Mutations in a minibinder against a bacterial RNA phosphodiesterase

The target was the RNA 2',3'-cyclic phosphodiesterase from Pseudoalteromonas luteoviolacea.

Target sequence: MATRRLFFGIGLDEQATSTIQQWLSRSVAHHQPPTLARNWHITLAFLAQVDTPTTDALIEFAEQLKGAPFELQFSQSGYWAHNGIFYLPPAPSDALGSLAAPLRALSEQWQLYTNPYPYSPHITLFRNHKPTPQVRAPMTPFTLTVTKFHLYHSHSSQDGLHYTPIASFGLSA

Starting binder: QSVIISKETLKNLIELLEEVEVQEGANFSPVDLLMALLKFQMKNMGVKISKKALKELKKALEKSEKDNKTRLKAIKKFFESQ

A model of the two together, with the target as the first chain:
Amino acid sequence: MATRRLFFGIGLDEQATSTIQQWLSRSVAHHQPPTLARNWHITLAFLAQVDTPTTDALIEFAEQLKGAPFELQFSQSGYWAHNGIFYLPPAPSDALGSLAAPLRALSEQWQLYTNPYPYSPHITLFRNHKPTPQVRAPMTPFTLTVTKFHLYHSHSSQDGLHYTPIASFGLSA
Amino acid sequence: QSVIISKETLKNLIELLEEVEVQEGANFSPVDLLMALLKFQMKNMGVKISKKALKELKKALEKSEKDNKTRLKAIKKFFESQ
Repeated sequence: MATRRLFFGIGLDEQATSTIQQWLSRSVAHHQPPTLARNWHITLAFLAQVDTPTTDALIEFAEQLKGAPFELQFSQSGYWAHNGIFYLPPAPSDALGSLAAPLRALSEQWQLYTNPYPYSPHITLFRNHKPTPQVRAPMTPFTLTVTKFHLYHSHSSQDGLHYTPIASFGLSA
Repeated sequence: QSVIISKETLKNLIELLEEVEVQEGANFSPVDLLMALLKFQMKNMGVKISKKALKELKKALEKSEKDNKTRLKAIKKFFESQ
């Protein structure tokens, strides 16, 4: 049975992407390239390999979710030394948690991959970077307005890793 | 019961491990994550392994202080010996 690696996520807008790129270039010392800017996102729920009938059911579920647009604030960076991940967490957001929770619950409902750890929203900028990149100046805080989320297909091609939205879901007031 | 894990299955497991480290992010035990992914992959393959065998595999992986690539080689060797 054919399967695809899928996750629900929030993409960045051009302003957020540009802000991060300028900060990394001007103010963060690093010895390897950051993750691809085209792939920067916030994960809502990672589902691992999903077959087509289950994919269709997940899309129908997500289409019926209710929620208003909301904002996320970014001002800090973090580092997980164990895996060398350098990341940007948003400030705590009840709206983000309320969106992610039902999507993450689908894993158990549909007997998909289940992450044993609490939800930890973030944007990954480096992986396997040890020791941590050196932040020489703080990033200018920025706001991401979240008006939609996507079901992404994670796949590799000749030019590297791609996250391709296969369905998109609007948040409406 | 004999279980054969193909090269393609191990390759997919490596790619999945690398993806999960980025996506889930949290500071987590790499052995616990690997066991969760392995259970998921075995389910997709229709393979059943006893709880006792899984406990023995987890204990063996916990003794490995090497990278995930080394741990995957240990998984392959374990299943080949079953």

All structures and effects on binding came from computational prediction, not laboratory measurement.

Design 1. The V20I change was predicted to be neutral for binding. Isoleucine lay against the target's Phe46 and Tyr113 just as valine had, so its extra carbon apparently added little. The starting binder remained the template, meaning the best design so far.

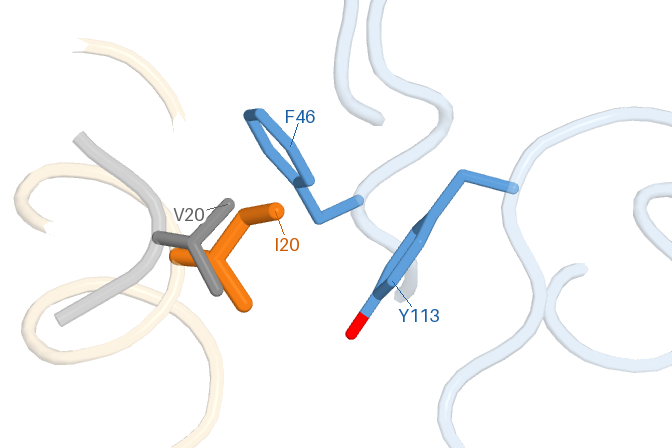
V20I beside target Phe46 and Tyr113, with the old side chain gray, the new one orange and target residues blue. Only one of the repeated predictions is pictured each time, with dashes for its possible hydrogen bonds; a bond that most other predictions lack is treated as absent in the text.

Design 2. Carrying S29L, the binder was predicted to bind better than the template. In the binder's loop, serine had only grazed target Tyr117, whereas leucine packed against it, plausibly a better partner for an aromatic ring. This became the template.

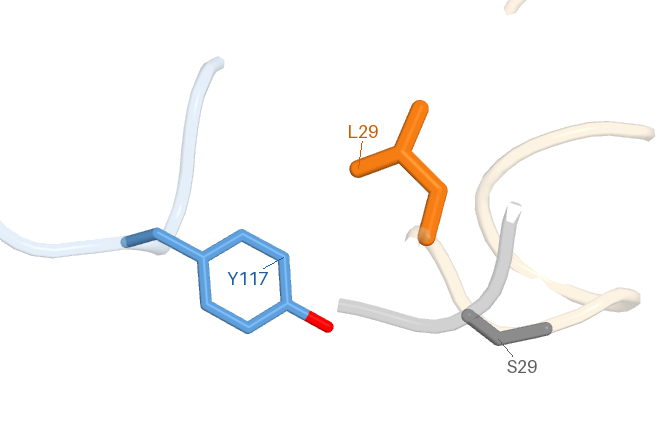
S29L near target Tyr117, with the old binder laid onto the new pose.

Design 3. Introducing A26G+L29E+F40K decreased the predicted affinity. Gly26 and Glu29 loosened the loop's hold on target Trp80 and Tyr117. In helix 2, Lys40 traded phenylalanine's packing on target Gln111 and Leu112 for a hydrogen bond to the Gln111 backbone. Lost nonpolar contact may explain the decline, and the template stayed.

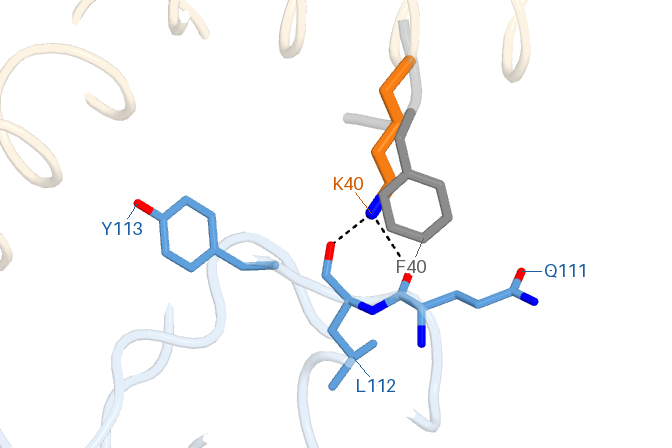
F40K beside target Gln111, Leu112 and Tyr113.

Design 4. For Q41H, the affinity prediction pointed down. Histidine in helix 2 still touched target Ala48 but lost glutamine's hydrogen bond to the target's Gln49 backbone, perhaps because a ring could not reach as the flexible amide had. Gln41 was retained.

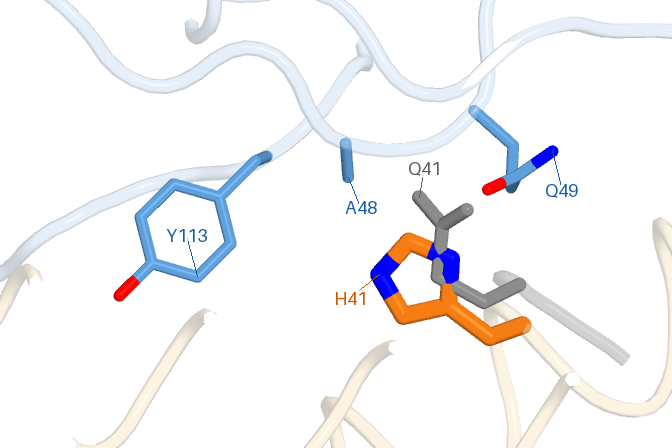
Q41H beside target Ala48, Gln49 and Tyr113.

Design 5. The A26G+F40N variant was expected to bind far more avidly than the template, and replaced it. Gly26 eased away from target Trp80, while Asn40 exchanged packing for hydrogen bonds to the backbone of target Gln111 and Leu112, a natural match for an amide. Design 3 also had Gly26, so the gap between them lay in Leu29, Asn40 or both.

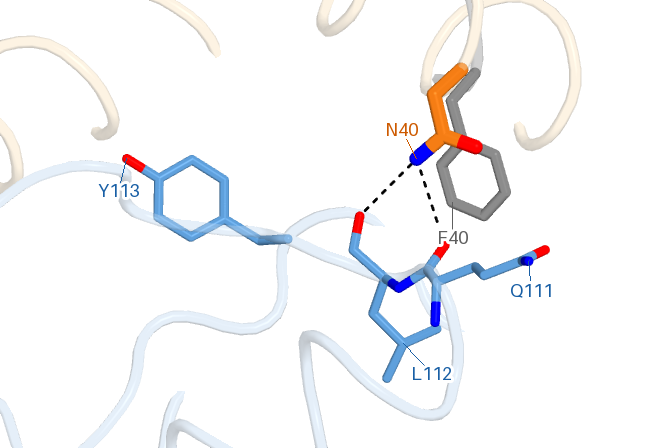
F40N beside target Gln111, Leu112 and Tyr113.

Design 6. The V22G+N44Q+A53N change hurt predicted binding badly and was dropped. In helix 1, Val22 had rested on target Ile85 and Arg127, which glycine scarcely reached. Binder position 44 stayed marginal and position 53 had no steady contact, making the missing valine the likeliest cause, though it was not isolated.

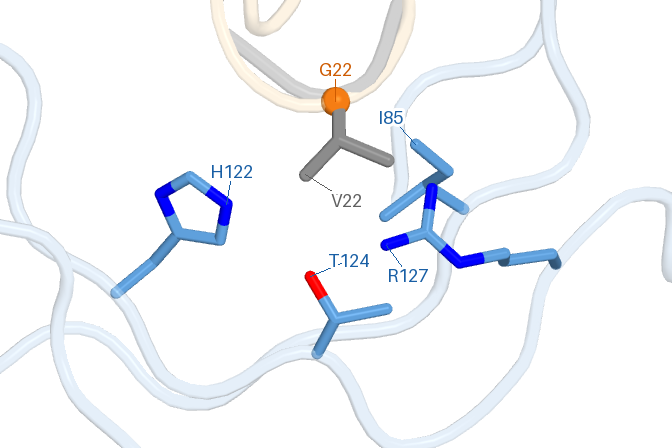
V22G among target Ile85, His122, Thr124 and Arg127.

Design 7. Carrying V20F+E24Q, the binder was modelled as binding worse than the template. Phe20 added target Ala48 to valine's contacts, and Gln24 swapped packing on target Tyr117 for a hydrogen bond to Tyr113. The contacts offered no clear explanation, though added bulk or lost charge might have mattered.

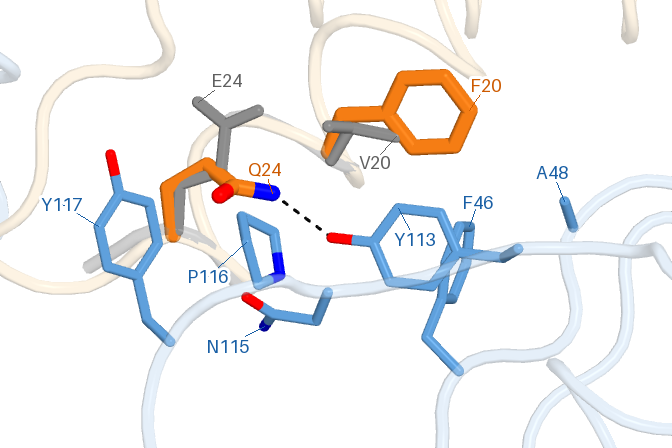
V20F+E24Q near target Phe46, Ala48, Tyr113 and Tyr117.

Design 8. Introducing L33I+L37N+N44Q into helix 2 increased the computed affinity. Ile33 kept target Pro116 and added Thr114, while Asn37 kept target Tyr113 and hydrogen-bonded to the Thr114 backbone. Gln44, longer than the asparagine it replaced, reached target Leu112 and bonded to the Asp51 backbone. Amides again seemed to suit exposed backbone, and all three mutations entered the template.

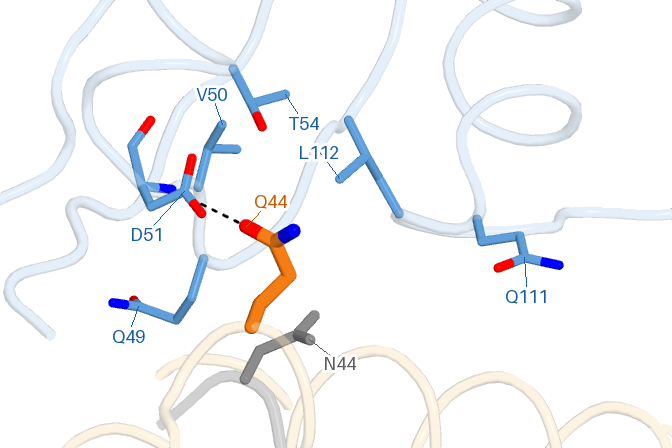
N44Q near target Gln49, Asp51 and Leu112.

Design 9. With V22E+G26I+I33L, predicted affinity fell steeply. Glu22 formed a salt bridge with target Arg127 but lost valine's backbone hydrogen bond to target His122. Ile26 lost the backbone bond to target His82, possibly because a branched residue restricted the loop. Leu33 preserved isoleucine's contacts. None was kept.

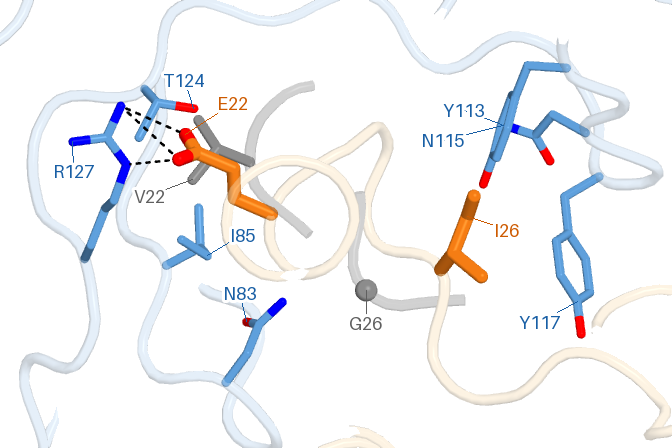
V22E+G26I near target Asn83, Ile85, Thr124 and Arg127.

Design 10. The K43R change was neutral for modelled binding. Lysine in helix 2 had lacked a steady partner, and arginine found the backbone of target Gln111. That hydrogen bond may only have repaid the cost of ordering a long side chain. The template stood.

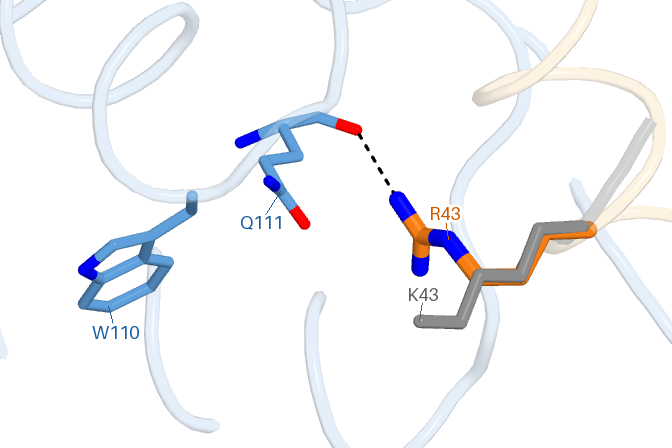
K43R beside target Trp110 and Gln111.

Design 11. Carrying E21S+G26P+F28H, the binder was predicted to bind worse than the template. Ser21 held target Asn83 through its backbone, and His28 added packing on target His82. Pro26 met target Trp80 but lost glycine's backbone bond to His82. Proline may have reshaped the loop, since binder Val22 and Gln23 also lost hydrogen bonds.

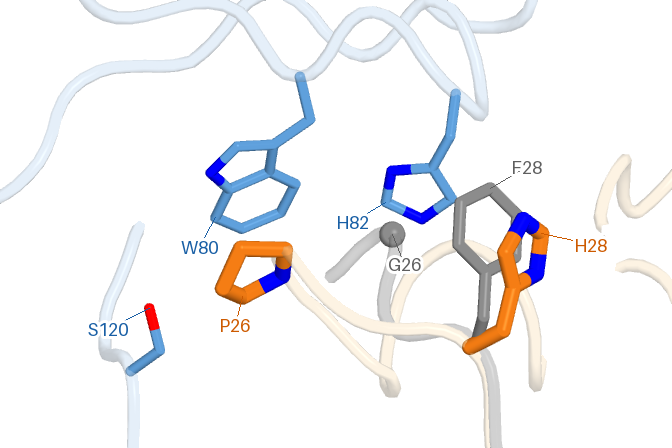
G26P+F28H near target Trp80, His82 and Ser120, with the old binder laid onto the new pose.

Design 12. Introducing E19D into helix 1 left predicted affinity essentially unchanged. The shorter acid lost target Phe46, kept the salt bridge to Arg5 and the hydrogen bond to Ser154, and added one to Tyr163. Charge seemed to matter more than length. Glu19 stayed in the template.

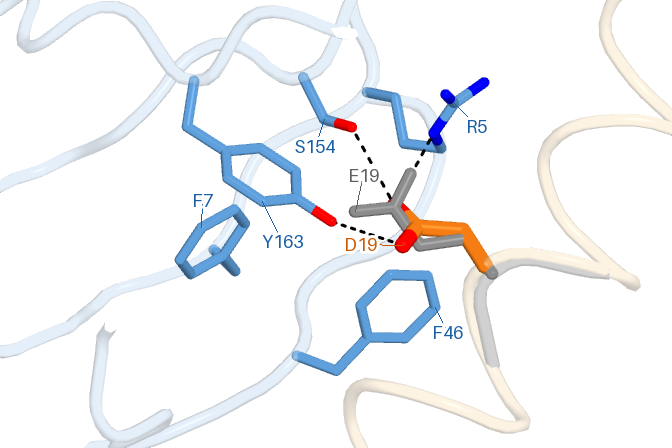
E19D among target Arg5, Phe46, Ser154 and Tyr163.

Design 13. For E19Y+V22L+N40K, computed affinity went down. Tyr19 gained target Tyr163 but gave up the Arg5 salt bridge, and Leu22 lost valine's hold on target His122, Thr124 and Arg127. Lys40 gained a salt bridge to target Glu108, apparently too little compensation. The template stayed.

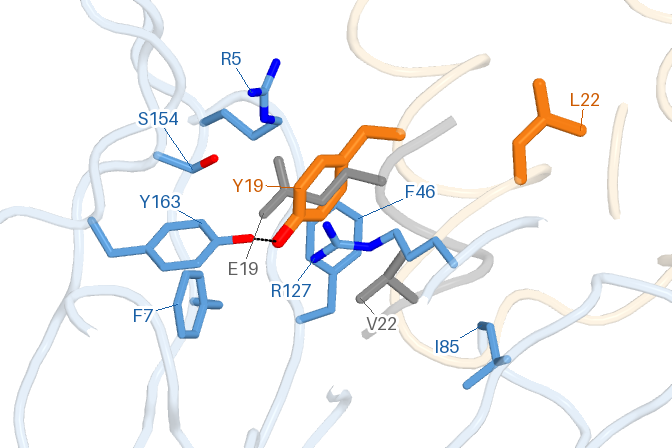
E19Y+V22L near target Arg5, Phe46, Arg127 and Tyr163.

Design 14. The E15D+V20G+A36K variant was expected to bind more avidly than the template, and succeeded it. Asp15 lost a salt bridge to target Arg5, and Gly20 largely relinquished target Phe46 and Tyr113. Where alanine in helix 2 had made no steady contact, Lys36 paired with target Glu108 and leaned on Thr114. That charge pair was a plausible, unproven source of the gain.

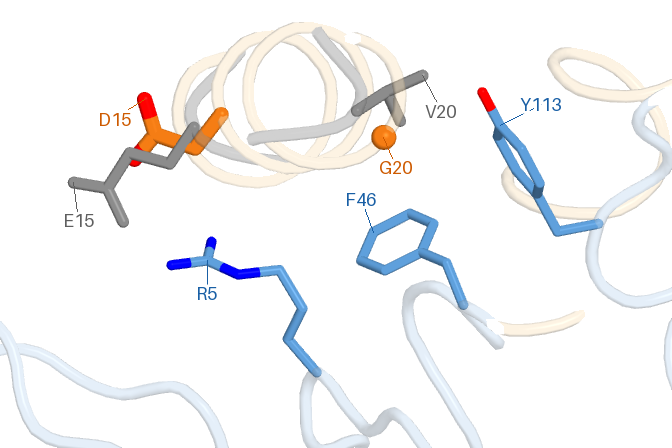
E15D+V20G beside target Arg5, Phe46 and Tyr113.

Design 15. The D15A+E19N change hurt predicted binding and was discarded. Binder position 15 remained peripheral, but Asn19 lost glutamate's links to target Arg5 and Ser154. Removing both acids probably left that arginine without a countercharge.

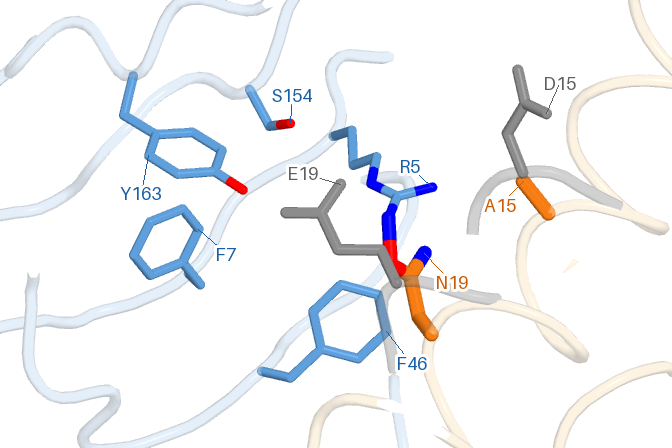
D15A+E19N near target Arg5, Phe46 and Ser154.

Design 16. Carrying V22E+N27K+R71K, the binder was predicted to bind far worse than the template. Glu22 bonded to target Thr124 and Arg127 but lost the backbone bond to His122. Lys27 lay on target Tyr117 as asparagine had, and position 71 in helix 4 still had no steady contact. Burying a charge at position 22 was one possible cost.

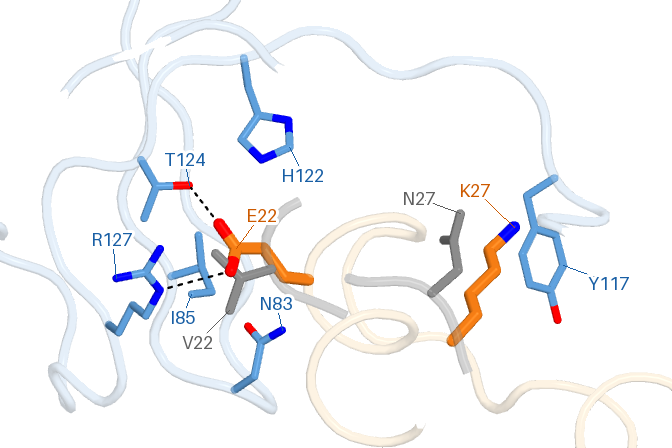
V22E+N27K near target Tyr117, His122, Thr124 and Arg127.

Design 17. Introducing N12D+V22E+N27K left computed affinity about the same, and the template stood. Asp12 in helix 1 newly brushed target Gln49, while Glu22 and Lys27 repeated their contacts from design 16. Glu22 was therefore not always costly. A regained salt bridge from binder Asp15 to target Arg5 may have helped, but the contacts did not settle why these designs differed so much.

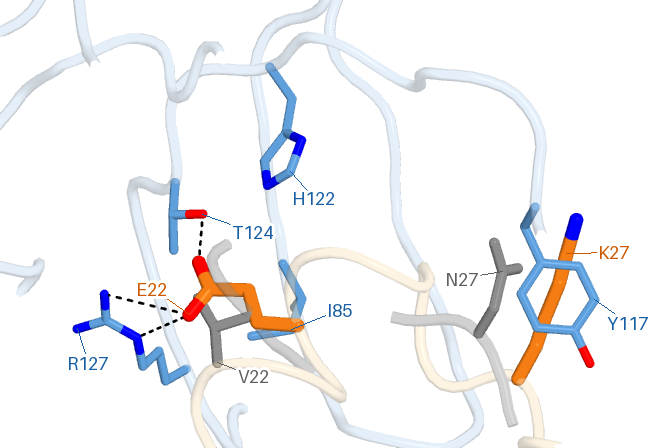
V22E+N27K near target Ile85, Tyr117, Thr124 and Arg127.

Design 18. With L16S+N27K, the affinity prediction was flat. In helix 1, Ser16 replaced leucine's packing on target Ala48 and Gln49 with a hydrogen bond to Gln49, seemingly an even trade. Lys27 again rested on target Tyr117. Neither mutation was adopted.

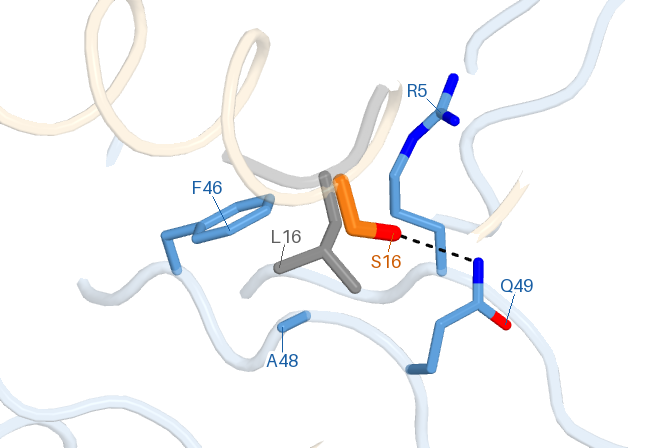
L16S near target Ala48 and Gln49.

The best binder was design 14, which carried E15D+V20G+A26G+S29L+L33I+A36K+L37N+F40N+N44Q. Its interface was confidently modelled, and it was predicted to bind far better than the start.

Final sequence: QSVIISKETLKNLIDLLEEGEVQEGGNFLPVDILMKNLKNQMKQMGVKISKKALKELKKALEKSEKDNKTRLKAIKKFFESQ

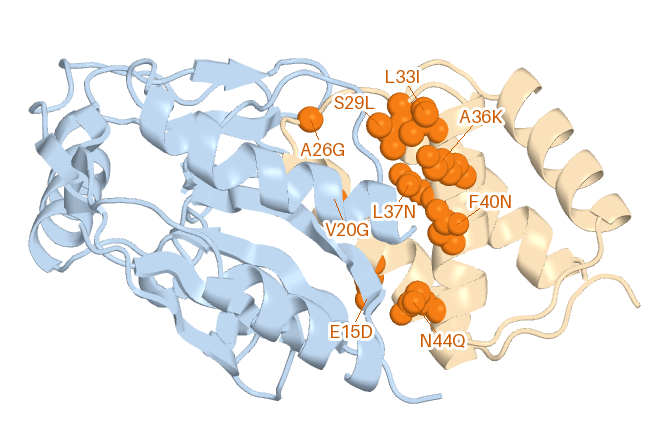
The final complex, with the target pale blue, the binder pale orange and the mutated side chains as orange spheres.

In helix 1, the predictions favored an acid at position 19 facing target Arg5, and a compact valine at 22 against target Ile85, Thr124 and Arg127. Binder Gln23, never varied, bonded to target His41 and Thr43, and binder Glu24 paired with target Arg104. In the loop, they favored glycine at 26 beside target His82 and leucine at 29 on target Tyr117. Along helix 2, they favored lysine at 36 opposite target Glu108 and amides at 37, 40, 41 and 44, mostly bonding to target backbone.

The predictions argued against removing the charge at binder position 19 or 24, and against phenylalanine at 20, glycine or leucine at 22, isoleucine or proline at 26, glutamate at 29, lysine at 40 and histidine at 41. Glutamate at 22 was risky. Most of these preferences were inferred from combined mutations, but together they favored matched charges, a flexible loop with a nonpolar contact, and amides within reach of the target's backbone.